Student: The target is a peptidyl-prolyl cis-trans isomerase, an enzyme that helps peptide bonds before proline switch between cis and trans. The binder is a 79-residue helical miniprotein.
Target sequence: MNSNVFFDIKVGNAQNTIRFVIELYDDVVPRTAANFRALCTGQNGFGYKGSPFHRIIPAFMMQGGDITKGNGTGGRSIYGAKFEDENFQLKHSGPGIVSMANAGTNTNSSQFFITFGRAPHLDGKHVVFGKVLDNYISNLNYIEPFGSSFGKPLQSVIITDCGLIAE
Starting design: SEEEDEARFRAYLREMEIEDAREFGRNLIAYGPRVLARFAAMSPGAQREMVRSGMLDRILLSILRGYLVVQEVLEELRQ

Co-folded model of the target and the binder:
């Protein structure tokens, strides 16, 4: 049974957070999904809570999960500094796809991105491991304009809380 | 830097098939109306702050700048 995780996101100085829920494809990429889930719960003593989405490109994706540096140059997995590409079975087929960021083959750590639309040029290069549930897609659309075409966010976008979703 | 960010964006576009880059450009420019619709739905106080702070201008200019770069790259790919 695939697990669900949540992110609560704060944009700039907004009073309220925005939630979205991600289904993890434990059935297709169990090792990659387990890393993400553990970083959401913080069970290993480190994780996504408090980390930013540091690169947001409208019509493309939002990238975050640099839990060591916060700027795209860092990251850490539950398996060590980096781990292998598990498989490329799932594709960047539409909005809300959750996939591993990397610096080339077999360089997964903690950084990930969430698509705002199709990104077929990434298929076979980034391991897809989850999707934002359909009823939360509008919340991604709310965040998207605060990115910029060249990537630097116009407002801070911070994961203020994250964890498992109860069944 | 902004120049490095733009160069990275251009490189990203050049890795695409031409039809994917066209679709990306259409999706990017379609954002303008969506931003304006969301702005129109905000409270008057929030609207005033977004204009006063320059945030609305920055969002719209970013979309337009990105769109222009897409068009430049599409022209390159056609040649």
């Amino acid at each position: 049974m695939n697990s669900n995780v949540f992110f609560d996101i704060k944009v700039g100085n907004a009073q309220n957070t925005i939630r979205f829920v991600i289904e993890l494809y434990d059935d297709v990429v169990p090792r990659t999904a387990a890393n993400f889930r553990a970083l959401c719960t913080g069970q290993n003593g480190f994780g996504y809570k408090g980390s930013p989405f540091h690169r947001i490109i409208p019509a493309f994706m939002m990238q975050g999960g640099d839990i060591t540096k916060g700027n795209g140059t860092g990251g850490r997995s539950i398996y060590g500094a980096k781990f292998e590409d598990e498989n490329f079975q799932l594709k960047h087929s539409g909005p809300g796809i959750v996939s591993m960021a990397n610096a080339g083959t077999n360089t997964n750590s903690s950084q990930f991105f969430i698509t705002f639309g199709r990104a077929p040029h990434l298929d076979g290069k980034h391991v897809v491991f989850g999707k934002v549930l359909d009823n939360y897609i509008s919340n991604l659309n709310y965040i998207e304009p605060f990115g910029s075409s060249f990537g630097k966010p116009l407002q801070s976008v911070i994961i203020t809380d994250c964890g498992l979703i109860a069944e | 830097s902004e120049e490095e960010d733009e160069a990275r964006f251009r490189a990203y576009l050049r890795e695409m098939e031409i039809e994917d880059a066209r679709e990306f450009g259409r999706n990017l420019i379609a954002y303008g109306p969506r931003v304006l619709a969301r702005f129109a739905a905000m409270s008057p106080g929030a609207q005033r702050e977004m204009v006063r702070s320059g945030m609305l201008d920055r969002i719209l200019l970013s979309i337009l700048r990105g769109y222009l770069v897409v068009q430049e790259v599409l022209e390159e790919l056609r040649q």
How does the starting design sit?

Tutor: Three of its helices touch the target. On helix 1, binder F9 lies against target S149 and F150, and Y12 meets F60 and H121. On helix 2, D20 and E23 form salt bridges with R118, F24 and L28 cover the loop at P58 and A59, and R34 pairs with E144. On helix 4, I59 nestles among P145, F146 and L154, while S62 hydrogen-bonds with S149. Every structure and every outcome here is computed: we are discussing forecast shifts in binding, and no experiment has tested them.

Student: Take F9Y+I63T first. Residue 9 is on helix 1, and I63 is on helix 4, just grazing target S149.

Tutor: The calculation calls it a tie, so the starting design remains the best design so far. Y9 keeps S149 and F150 and also reaches I57, while T63 still only grazes S149. Tyrosine preserves the aromatic ring, which probably explains why the swap is tolerated.

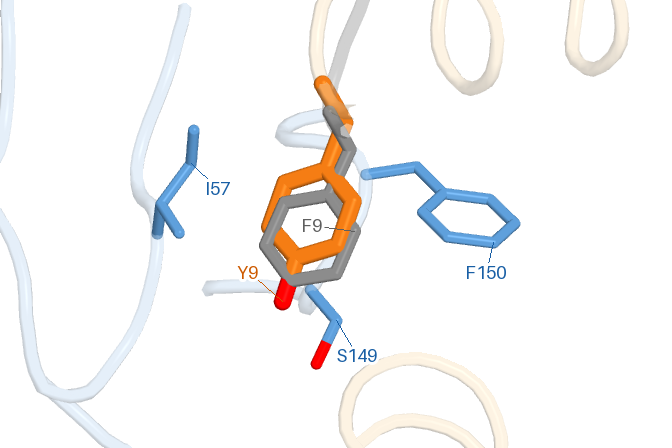
F9Y on the binder, old side chain gray and new one orange, with target I57, S149 and F150 in blue. Dashes in these pictures mark polar contacts in a single prediction; the text goes by what most predictions agree on, which may be fewer bonds.

Student: What about E2D+F9R? E2 is near the start of helix 1, at the edge of F150.

Tutor: This variant ranks far worse, and the starting design is kept. The model no longer settles on a reliable placement, so there are no new contacts to read. F9 had been resting on F150, and a charged arginine is probably a poor replacement for an aromatic ring there. E2D changed too, so the blame can't be assigned for certain.

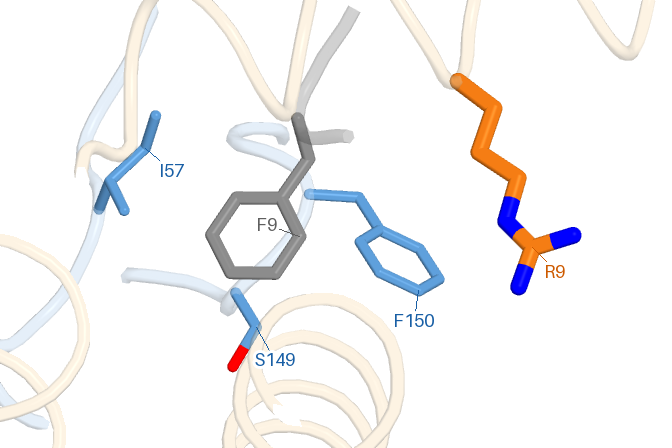
F9R laid onto the earlier design's pose, with target I57, S149 and F150.

Student: Now R65V, a single mutation on helix 4. R65 has only slight contact with F150.

Tutor: It is strongly disfavored by the calculation, and the starting design stands. The predicted placement becomes unreliable. Valine is shorter and uncharged, but R65 makes so little contact that the interface doesn't explain so large a drop.

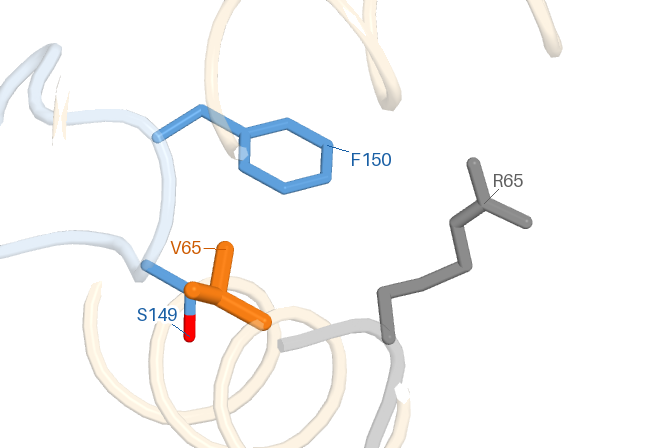
R65V laid onto the earlier design's pose, with target S149 and F150.

Student: Then F24Y+R38A, both on helix 2. F24 covers A59 and F60; R38 hydrogen-bonds to the backbone of Y142 and lies against Y142 and F146.

Tutor: The variant comes out level, so nothing is carried forward. Y24 keeps A59 and F60 and adds a hydrogen bond to the backbone of P58. A38 is too small to hold any steady contact with the target. The gain and the loss may offset each other, though the pair can't show that.

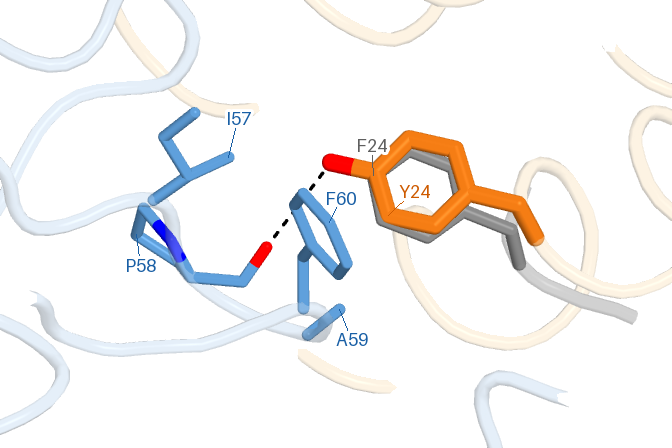
F24Y on the binder, with target I57, P58, A59 and F60.

Student: L28W+Y31F is also on helix 2. L28 touches P58 and A59, and Y31 contacts P58 and hydrogen-bonds to E144.

Tutor: It is less likely to bind, by the model, and the starting design remains in place. W28 keeps its two neighbors and adds S149. F31 touches P58, E144 and P145 but has no hydroxyl to bond with E144. R38 also loses its hydrogen bond to the backbone of Y142. Those lost polar contacts may matter, but the two mutations aren't separated here.

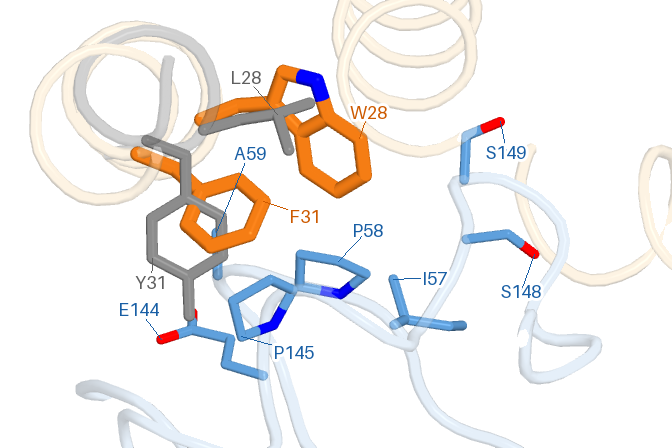
L28W+Y31F on the binder, with target I57, P58, A59, E144, P145, S148 and S149.

Student: What does I63G do by itself, at that spot beside S149?

Tutor: It ranks far worse, and the best design so far is unchanged. No dependable placement is predicted. I63 has little contact to lose, so a likelier reason is that glycine, with no side chain, loosens helix 4.

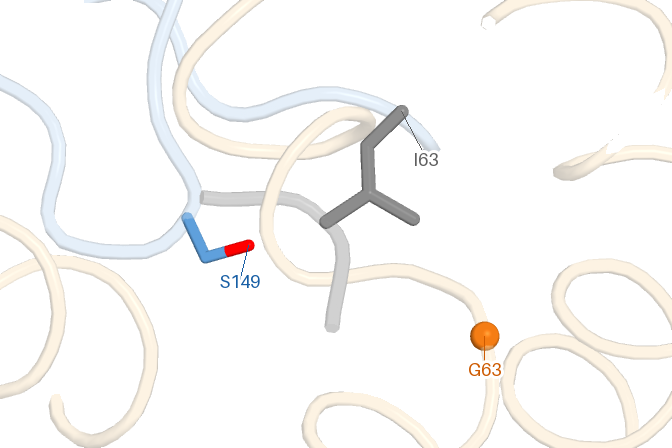
I63G laid onto the earlier design's pose, with target S149.

Student: F9Y returns, now as F9Y+I59M. I59 is the helix 4 residue among P145, F146 and L154.

Tutor: This one is favored by the calculation and becomes the best design so far. Y9 again reaches I57 as well as S149 and F150, and M59 touches the same three residues as isoleucine did. Methionine's longer, more flexible chain may fit that greasy patch better, but the pair leaves the credit shared.

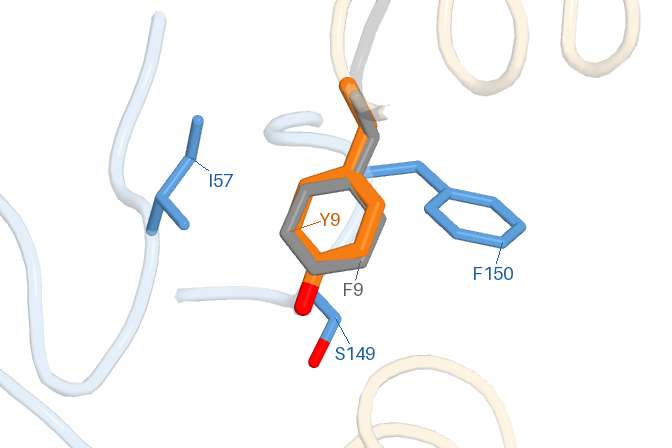
F9Y on the binder, with target I57, S149 and F150.

Student: On that new design, try N27R. N27 is on helix 2 and just brushes A59.

Tutor: No real change is predicted, so N27 stays. R27 hydrogen-bonds to the backbone of A59 and lies against G117. These look like gains, yet the ranking doesn't move, and the contacts don't say why.

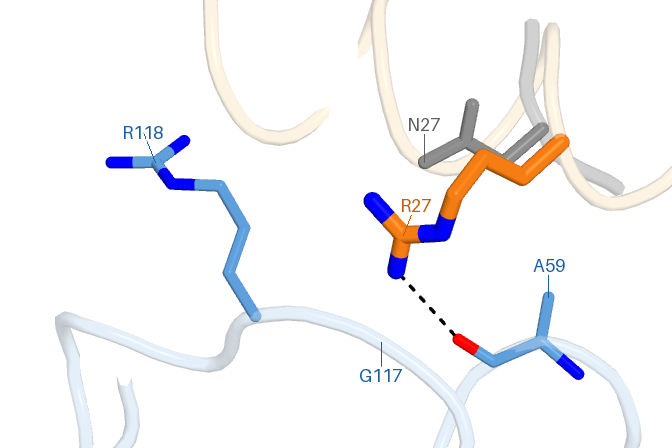
N27R on the binder, with target A59, G117 and R118.

Student: R65P puts a proline in the middle of helix 4.

Tutor: By the model it is much less likely to bind, and it is dropped. Again the predicted placement can't be trusted. Proline disrupts helices, so the damage is probably to the binder's own shape more than to R65's faint touch on F150.

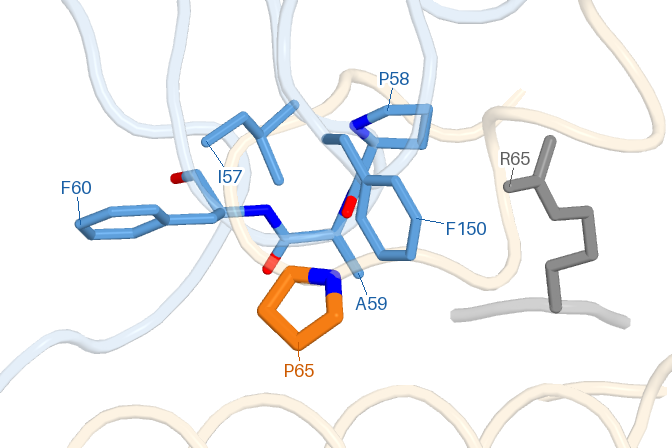
R65P laid onto the earlier design's pose, with target I57, P58, A59, F60 and F150.

Student: Next is Y31F+E49R. Y31 now lies against P58, E144 and P145, and E49 is on helix 3, away from the target.

Tutor: The variant ranks better and is carried forward. F31 keeps all three neighbors. In this design Y31 had no hydrogen bond to E144, so dropping the hydroxyl costs no listed contact, and a fully greasy ring may suit P58 and P145. R49 touches nothing on the target, and its share of the gain is unknown.

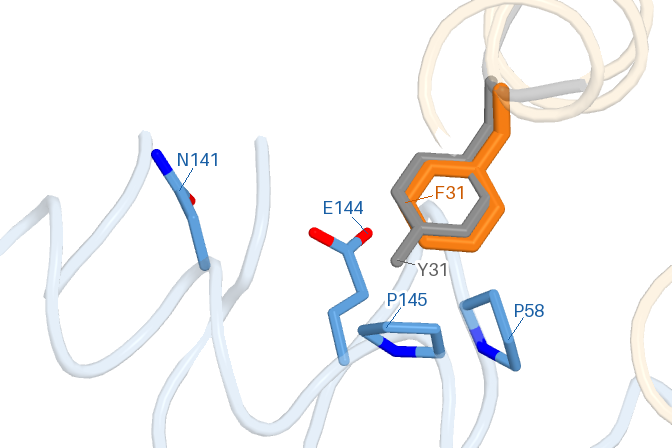
Y31F on the binder, with target P58, N141, E144 and P145.

Student: M59I+I63G restores the isoleucine at 59 and places glycine at 63.

Tutor: The calculation disfavors it heavily, so M59 and I63 both stay. The placement is no longer reliable. I63G did similar harm alone in the starting design, so it is a natural suspect, but this pair can't clear M59I.

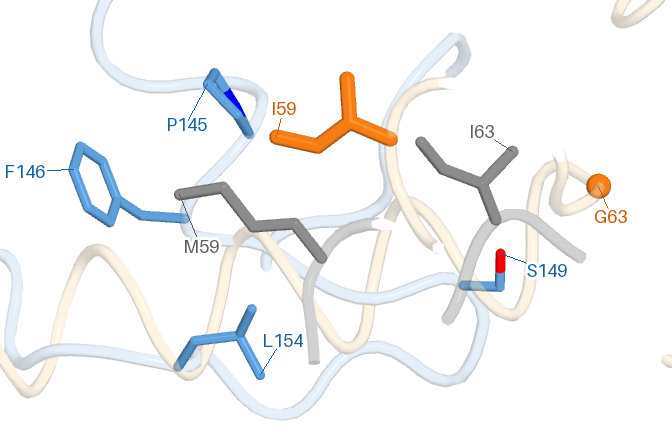
M59I+I63G laid onto the earlier design's pose, with target P145, F146, S149 and L154.

Student: And R65E+V69T? V69 is one of the helix 4 residues resting on F150.

Tutor: It ranks far worse and is not kept. Once more there is no trustworthy placement. R65E reverses a charge, and V69T puts a more polar side chain against F150's ring. Either could hurt, and nothing here separates them.

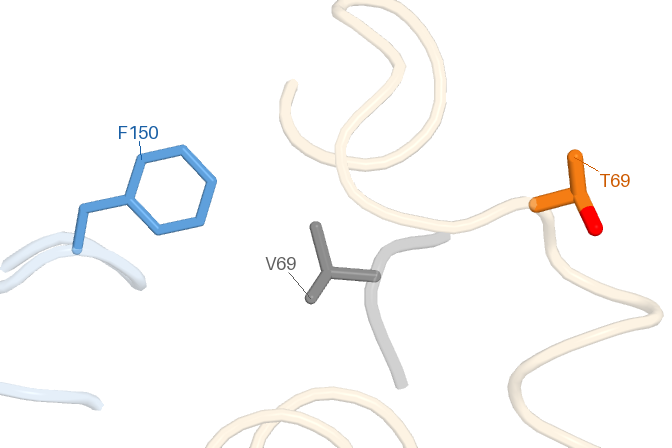
V69T laid onto the earlier design's pose, with target F150.

Student: Now M59I alone.

Tutor: This single mutation is far less likely to bind, by the model, so M59 remains. In this design, then, methionine itself matters. Its flexibility may suit P145, F146 and L154 better than isoleucine's stiffer, branched shape. Still, I59 touched the same residues in the starting design, so contacts alone don't account for the size of the drop.

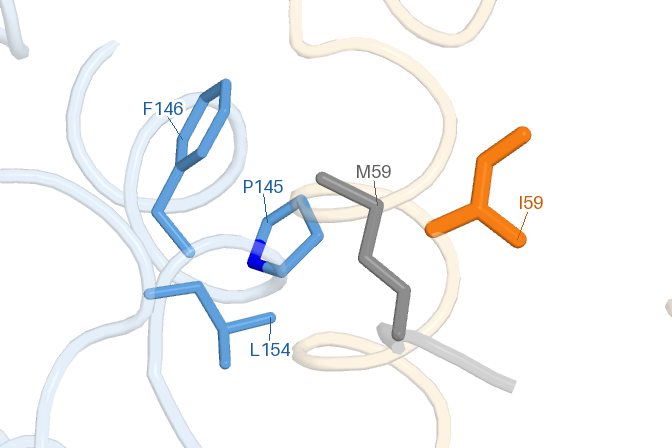
M59I laid onto the earlier design's pose, with target P145, F146 and L154.

Student: Y12D is on helix 1. Y12 now hydrogen-bonds to target R55 and lies against R55 and F60.

Tutor: It is favored by the calculation and becomes the best design so far. D12 gives up the contact with F60 but forms a salt bridge with R55, and opposite charges are the likely reason it suits this spot. Elsewhere R34 gains a salt bridge with E144, while R38 loses its contacts with Y142.

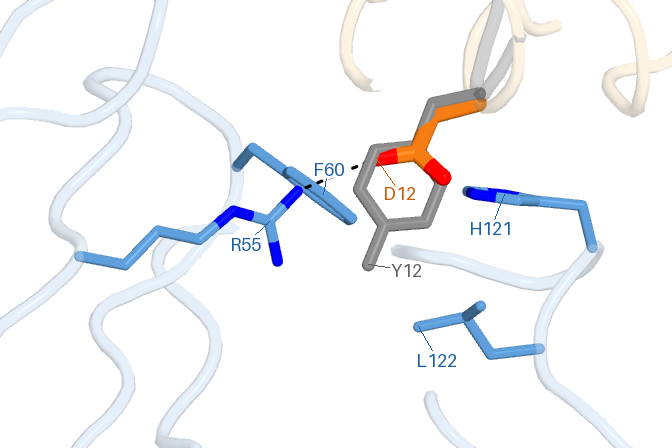
Y12D on the binder, with target R55, F60, H121 and L122.

Student: What about R22E+I63A? R22 is on helix 2 without a steady target contact, and I63 still grazes S149.

Tutor: It ranks far worse, so both original residues stay. The binder shifts on the target. D20 loses its salt bridge with R118, R38 its hydrogen bond to the backbone of N141, and S62 the hydrogen bond from its own backbone to S149. E22 still touches nothing, and A63 loses even the light contact. The two mutations can't be told apart.

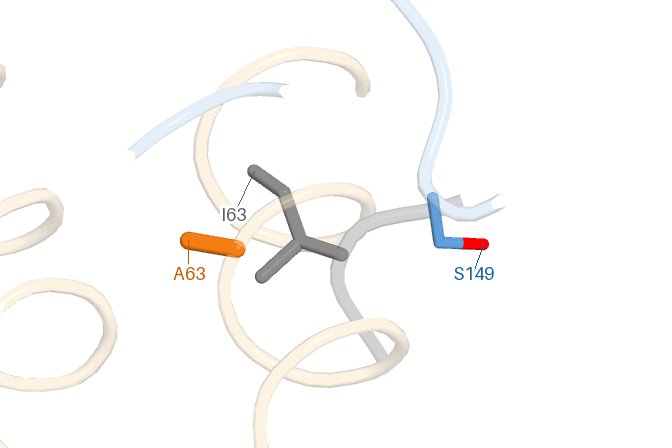
I63A on the binder, with target S149.

Student: Which design comes out on top?

Tutor: The one with F9Y, Y12D, Y31F, E49R and I59M, which ranks far better than the starting design, with a confidently predicted interface.
Final design: SEEEDEARYRADLREMEIEDAREFGRNLIAFGPRVLARFAAMSPGAQRRMVRSGMLDRMLLSILRGYLVVQEVLEELRQ

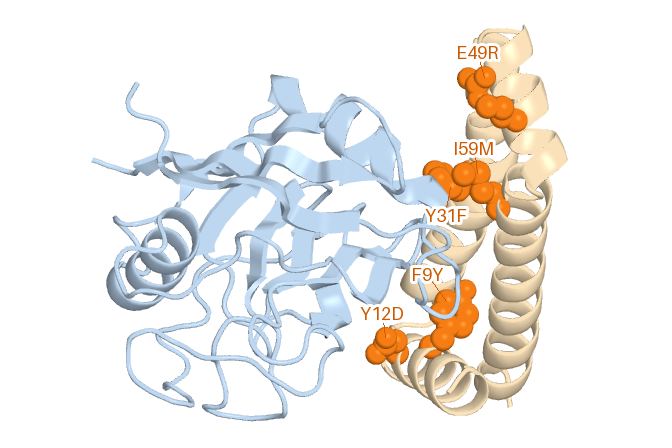
The whole final complex, target pale blue and binder pale orange, with the side chains that differ from the start as orange spheres.

Student: So what does this target want from a binder?

Tutor: The predictions favor three helices, each with its own job. Helix 1 needs an aromatic at 9 for I57, S149 and F150; phenylalanine and tyrosine both serve, while arginine appeared only in a failing pair. It also wants an acid at 12 for R55.

Helix 2 wants acids at 20 and 23 for R118, an aromatic at 24 over A59 and F60, and arginine at 34 for E144. Phenylalanine at 31 suits P58 and P145, though it ranked better only alongside E49R and worse alongside L28W. That makes tryptophan at 28 a doubtful choice.

Helix 4 wants methionine at 59 against P145, F146 and L154, the clearest preference there because M59I was tested alone. S62 serves S149, and V69 covers F150. Keep arginine at 65: valine and proline each failed alone, even though it hardly touches the target. Avoid glycine at 63; threonine was tolerated there alongside F9Y, and alanine is in doubt. The broader lesson is to match charges at the rim, keep greasy or aromatic side chains on the greasy patches, and protect the helices that hold them in place.